Student: The target is the ribosomal processing cysteine protease Prp from Bacillota: MIKVQIKRNNKYITQIKIKGHAQFGEYGKDLVCAGVSAVATGICNTLAKKGFLEEKKCAIILKNGNIMIDVYENDEVMQVILETLVISLESFTEDYHQYIKITYEEE
The starting design is an 84-residue minibinder: NLIERVRDFTRELLENPDDVDEIFDELDEDSTSPVDIFKATLALVAKAMNDVAKAKGGSEELLALVERIIEKIGQRYVEFLAKQ

Here is the predicted structure of the unmutated complex.
């Protein structure tokens, strides 16, 4: 099962964790796992390309099929990028709740 | 308006599943526009899911699942924009 944890402070995303999306089948990839992996990788690449890692406004850890995005300094463009990730992940849960679960935490 | 642009792009991906790689390659990856960020994200998801569906035999049922997810992502982003 893919597990997503989203932390917010008020409205702003402060952390996103994604686990279990790298557990693909033999001949192909599970559709949900492939979609989650693509969205997460694309968003991480976008954060890096916009300079947020270089500026130390966020950090990204990609290890062992786990992704963790930590926000250290908020930025309006960064939040749009992060909200795009959240919206995309939420779209999987309506039809694929047996494969993906999202939990939310307020700080 | 931004909502119509999101709907039109989502429809473009749904109606042209064989062109998704080309559509993705033509997007402005340097843009900071929320709509352009969404378009790049949706195209990437469409590409990844279409590739998996084809690897599993490309049945009408699998392709319909891909289309349903693409459509839901587009609809959720429209809802997000309406709240801004």
Where do they meet?

Tutor: Binder helices 3 and 4 lie across a mostly helical surface, covering target L31, V39, V80, I81, I87 and F92. Around the edges, a binder loop reaches target K49 and K50, and helix 4 pairs with target E90, E94 and D95. Every structure and outcome here is a computed prediction, untested by experiment.

Student: With that design as the template, is P34→R/I69→V predicted to be enhancing, neutral or detrimental for affinity?

Tutor: Detrimental. In the template, binder P34 rests on target V80, and binder I69 on target F92 and Y96. The mutant has no reliable pose. A charge beside V80 or a shorter side chain beneath the aromatic rings could each be responsible.

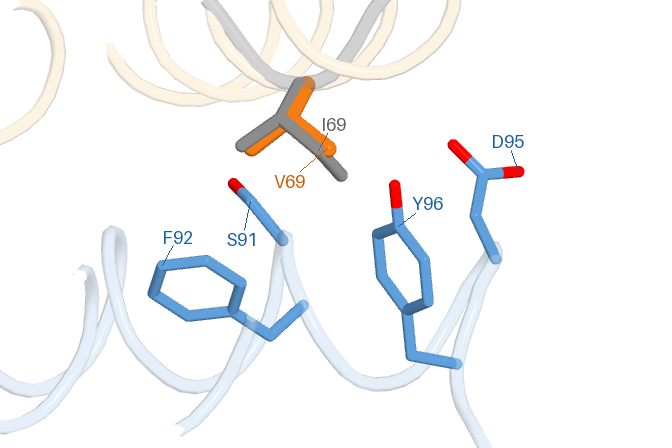
I69→V near target F92 and Y96, with the old side chain gray, the new one orange and target residues blue. Here and below, any dashes link polar atoms that lie close in one sampled model; the text counts only contacts that most of the models share.

Student: What verdict does I37→W/Y77→M get?

Tutor: Unfavourable; predicted binding goes down. Binder I37 sits against target I81, and binder Y77 against target I87. With no trustworthy placement for the mutant, crowding by tryptophan and the loss of a ring at 77 are only guesses.

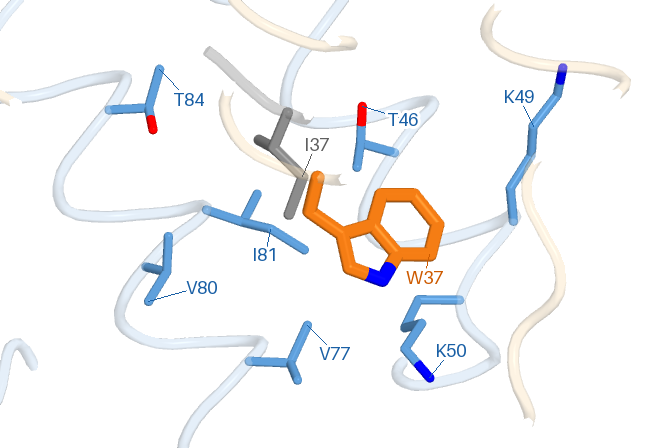
I37→W near target V77, V80 and I81.

Student: V45→Y/R76→N would impair recognition of the target. True?

Tutor: True, according to the prediction. Binder V45 touches target V39, while binder R76 forms salt bridges with target E90 and E94. Asparagine lacks that charge and reach, and tyrosine is much bulkier than valine, but the new pose is too uncertain to separate their effects.

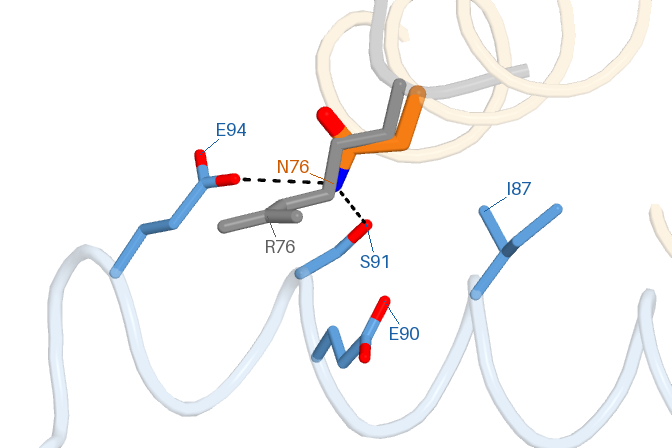
R76→N near target E90, S91 and E94.

Student: What happens to binding with V45→W alone?

Tutor: It is predicted to go down. Again no dependable pose emerges, and this time one edit is responsible. The space beside target V39 probably cannot hold a large aromatic ring, which would also fit the tyrosine result.

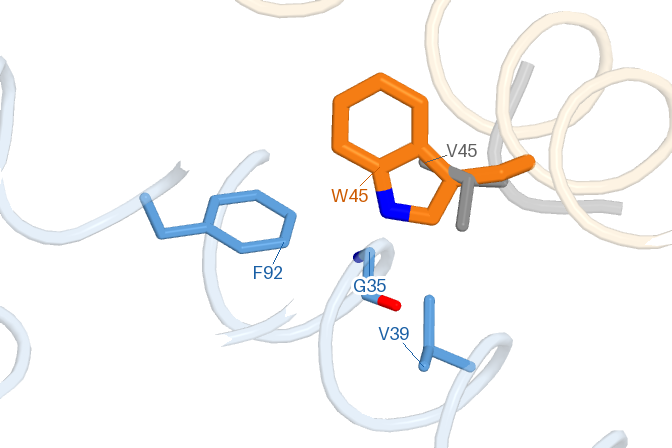
V45→W laid onto the template's pose, near target G35, V39 and F92.

Student: Does L62→M/Y77→E favour binding or disfavour it?

Tutor: The prediction disfavours it. Binder M62 settles against target L31, which leucine only grazed, but binder E77 loses the tyrosine's contact with target I87 and finds no stable partner. A carboxylate seems a poor match for that hydrophobic neighbour, though the edits are not separated.

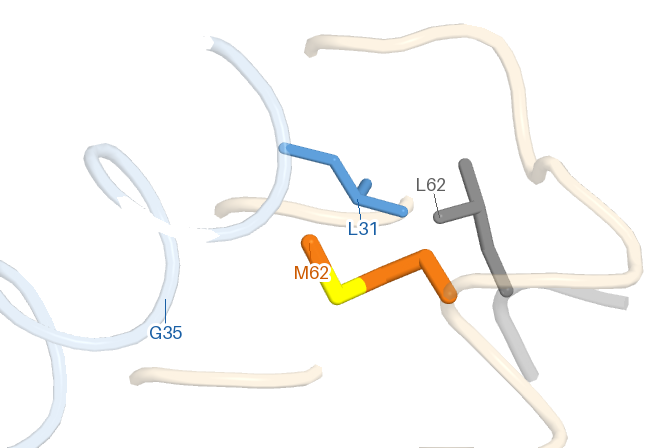
L62→M near target L31 and G35, with the old binder laid onto the new pose.

Student: How would you classify V52→P/L62→V?

Tutor: Strongly detrimental to predicted affinity. Binder V52 lies on target L31 and A34, with binder L62 just reaching L31. The mutant cannot be placed with confidence. Proline may disrupt helix 3, and valine shortens the reach from helix 4.

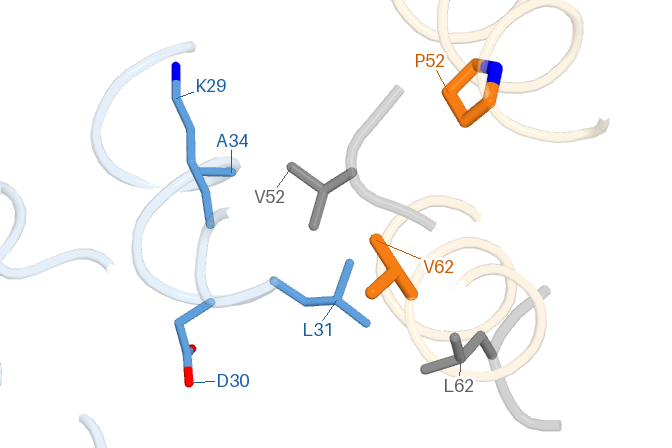
V52→P/L62→V laid onto the template's pose, near target L31 and A34.

Student: And the verdict on D30→N/R68→K?

Tutor: Neutral; computed binding is about flat, so the template stays. Binder D30 gives up its salt bridge to target K49 and its backbone hydrogen bond to K50, while binder K68 preserves the bridge to target D95. Binder E29 and R76 also lose a bridge each, and binder K56 gains contact with the target's D30. Some of these edge pairings appear dispensable.

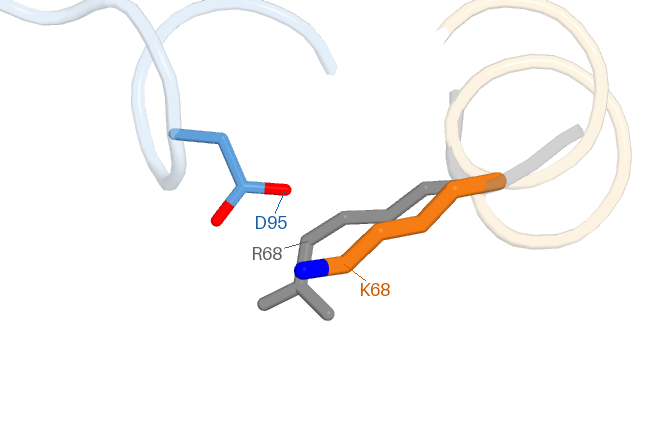
R68→K beside target D95.

Student: T41→A/V45→I would impair recognition. True?

Tutor: Not true; predicted recognition improves greatly, and this becomes the template. Binder A41 only brushes target V39 and T84, which threonine pressed against, while binder I45 keeps the V39 contact. Binder F38 now meets target T84, and binder A48 meets target A34. Trimming one side chain and slightly enlarging the other may seat helix 3 better, but the credit belongs to the pair.

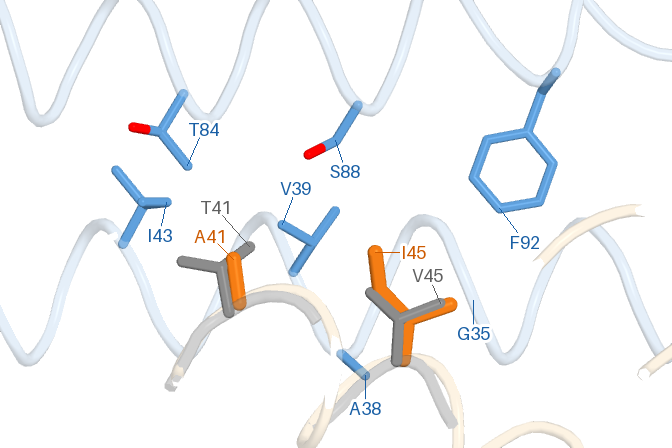
T41→A/V45→I near target V39, I43 and T84.

Student: What happens in the K56→R mutant?

Tutor: Predicted binding drops sharply. Binder K56, on helix 3, forms a salt bridge with target D30. Arginine keeps it, adding contact with target Y27 and a hydrogen bond to the backbone of target G25. The binder's loop loses links to target K49 and K50, but the contacts don't explain so large a drop.

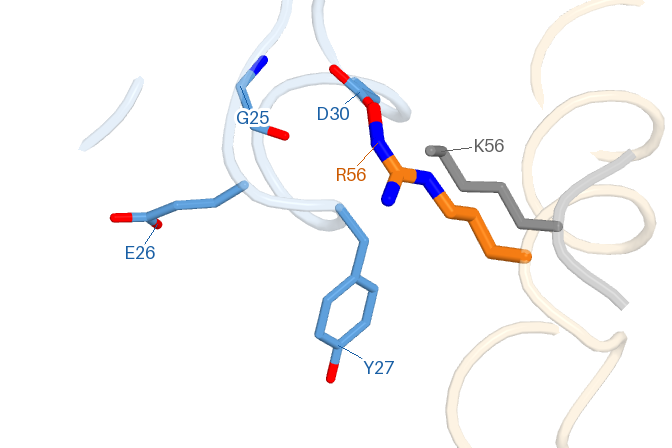
K56→R near target G25, Y27 and D30.

Student: Does K72→W/R76→H favour binding or disfavour it?

Tutor: It strongly disfavours it in the prediction, leaving no credible pose. In the template, binder K72 pairs with target E94 and D95, and binder R76 with E94. Tryptophan and a mostly neutral histidine remove both positive charges, which this acidic patch probably needs.

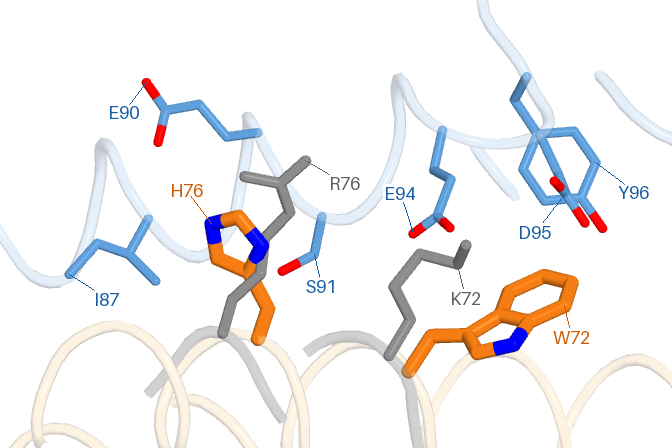
K72→W/R76→H near target E90, E94 and D95.

Student: Is D25→E/K56→G enhancing, neutral or detrimental?

Tutor: Very detrimental to predicted affinity. Binder position 25, on helix 2, has no lasting target contact either way. G56 loses the bridge to target D30 and hardly reaches target Y27, and binder I73 leaves target F92. Glycine may loosen the helix. Since arginine also fared badly, charge alone cannot explain this position.

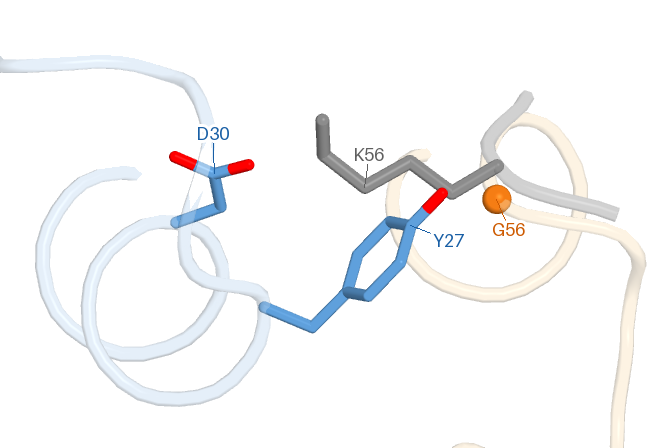
K56→G near target Y27 and D30.

Student: What is the verdict on E29→K?

Tutor: Very unfavourable; predicted binding falls steeply. Binder E29, in the loop, has a salt bridge to target K49 and a backbone hydrogen bond to K50, and lysine keeps neither. The bridge vanished at little cost in an earlier mutant, so repulsion from the target's lysines may be the larger problem.

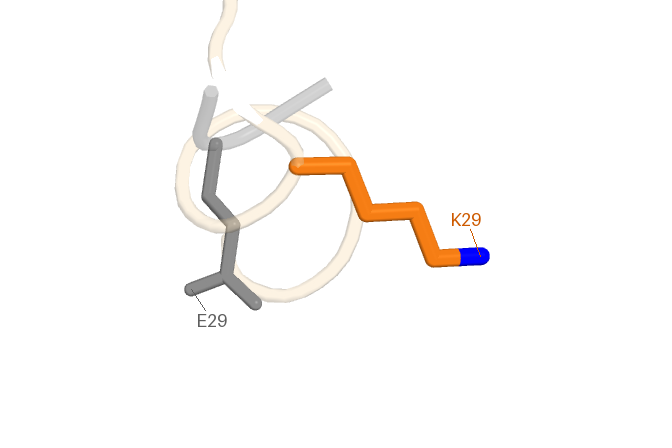
E29→K with the old binder laid onto the new pose, and no target residue close enough to draw.

Student: L44→E/Y77→F would impair recognition. True?

Tutor: Not true; recognition is predicted to improve, and we carry both edits forward. Binder L44 only skimmed target A38 and G42, whereas E44 lies against target G42 and N45 and pairs with K49. Binder F77 stays on target I87 but loses the tyrosine's T84 contact and hydrogen bond to S88. The pose shifts, bringing binder I45 to target I43 and costing the loop several polar links. E44 seems to take over K49 from the loop, although either edit could drive the gain.

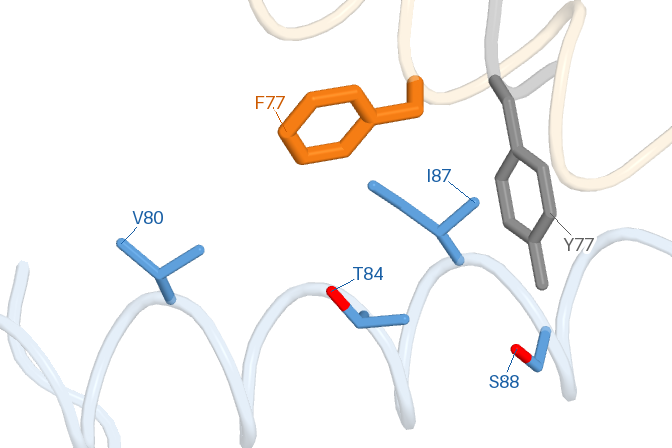
Y77→F near target T84, I87 and S88.

Student: What happens to binding with F80→N?

Tutor: It is expected to fall a long way. Binder F80, on helix 4, covers target E83 and I87, while asparagine scarcely reaches I87. Binder R76 regains its bridge to target E90, but that apparently cannot replace a broad hydrophobic contact.

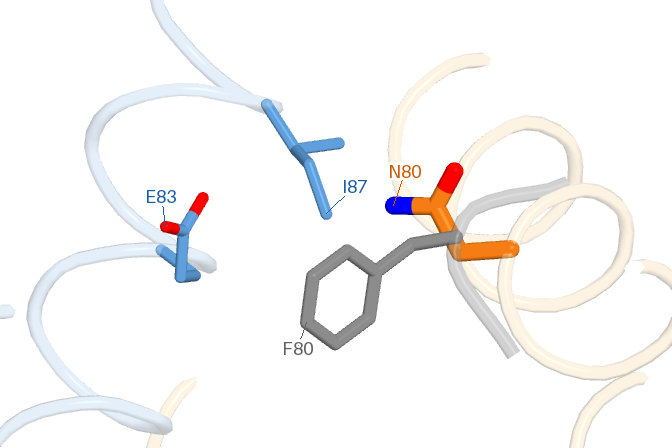
F80→N near target E83 and I87.

Student: Does A41→P favour binding or disfavour it?

Tutor: The prediction strongly disfavours it. Proline keeps the alanine's contact with target T84 and adds I43, but the pose shifts, and binder I37 and E44 lose packing against target V77 and G42, respectively. Lacking a backbone NH, proline plausibly distorts helix 3.

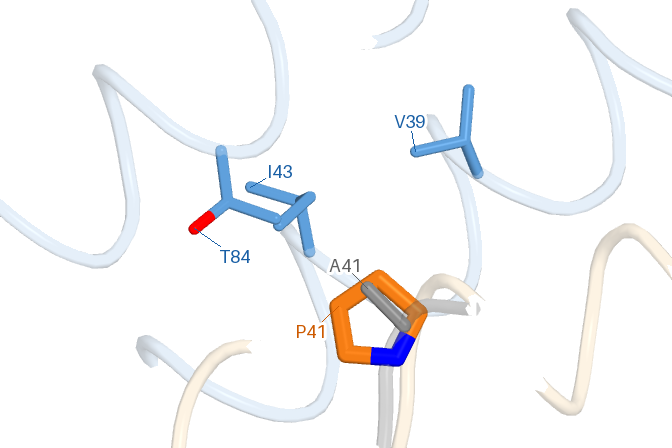
A41→P near target V39, I43 and T84, with the old binder laid onto the new pose.

Student: How would you classify A48→Q?

Tutor: Enhancing for predicted affinity, so it joins the template. Binder Q48 touches target A38 and T41, just as alanine did. Its longer side chain may cover them more fully, but with no new partner the contacts leave the gain unexplained.

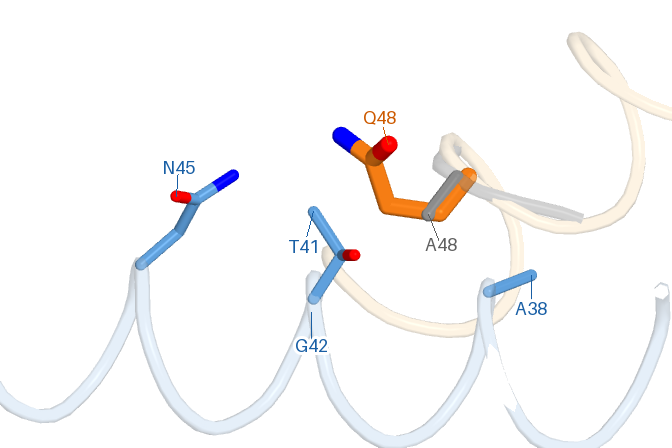
A48→Q near target A38, T41 and N45.

Student: What verdict does S31→Y get?

Tutor: Very unfavourable; computed binding goes well down. Either residue at binder position 31 makes only glancing contact with target K50. However, binder T32 and P34 come away from target V77 and V80, suggesting that the bulky ring disturbs the loop and the start of helix 3.

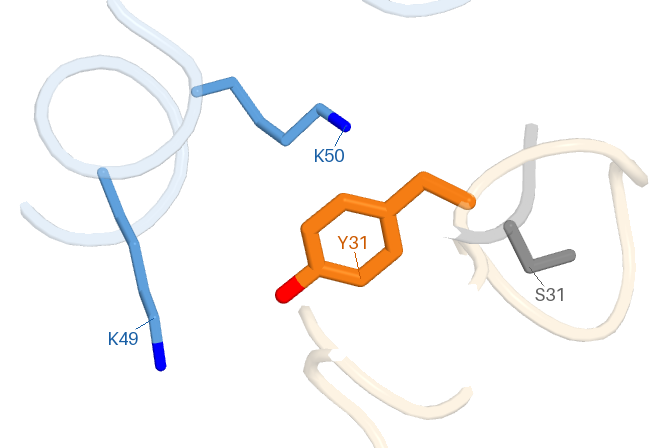
S31→Y near target K49 and K50.

Student: Which design is best overall?

Tutor: The one carrying T41→A/L44→E/V45→I/A48→Q/Y77→F, with a confidently modelled interface and far better predicted binding than the start: NLIERVRDFTRELLENPDDVDEIFDELDEDSTSPVDIFKAALAEIAKQMNDVAKAKGGSEELLALVERIIEKIGQRFVEFLAKQ

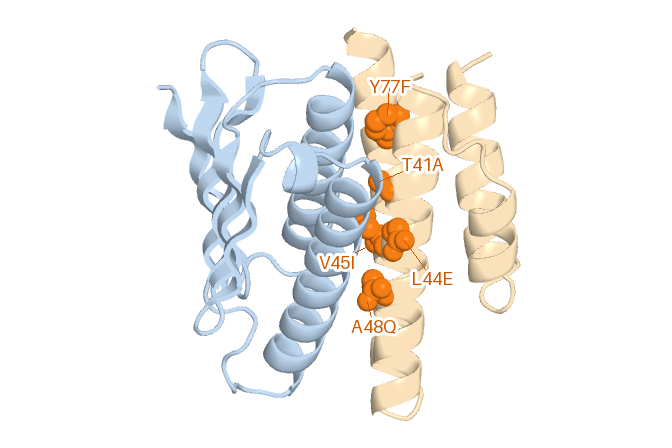
The final complex, with the target pale blue, the binder pale orange and side chains that differ from the start as orange spheres.

Student: So what does this target want from a binder?

Tutor: The predictions favour a closely fitted hydrophobic centre. On binder helix 3, P34 and I37 cover target V80 and I81, a small A41 sits by target T84, and a medium aliphatic I45 meets target V39 and I43. On helix 4, L65 and I69 reach target Y96 and F92, while the rings of F77 and F80 cover target I87.

At the edges, they favour complementary charges: binder E44 for target K49, and binder R68, K72 and R76 facing the acidic patch of E90, E94 and D95. Glutamine suits binder position 48, and lysine is best kept at 56.

They argue against large aromatics at binder 45 or 31, proline within helix 3, a positive charge at 29 and a small polar residue at 80. From paired edits only, they also caution against an acid at 77 and against removing the positive charges at 72 and 76 together.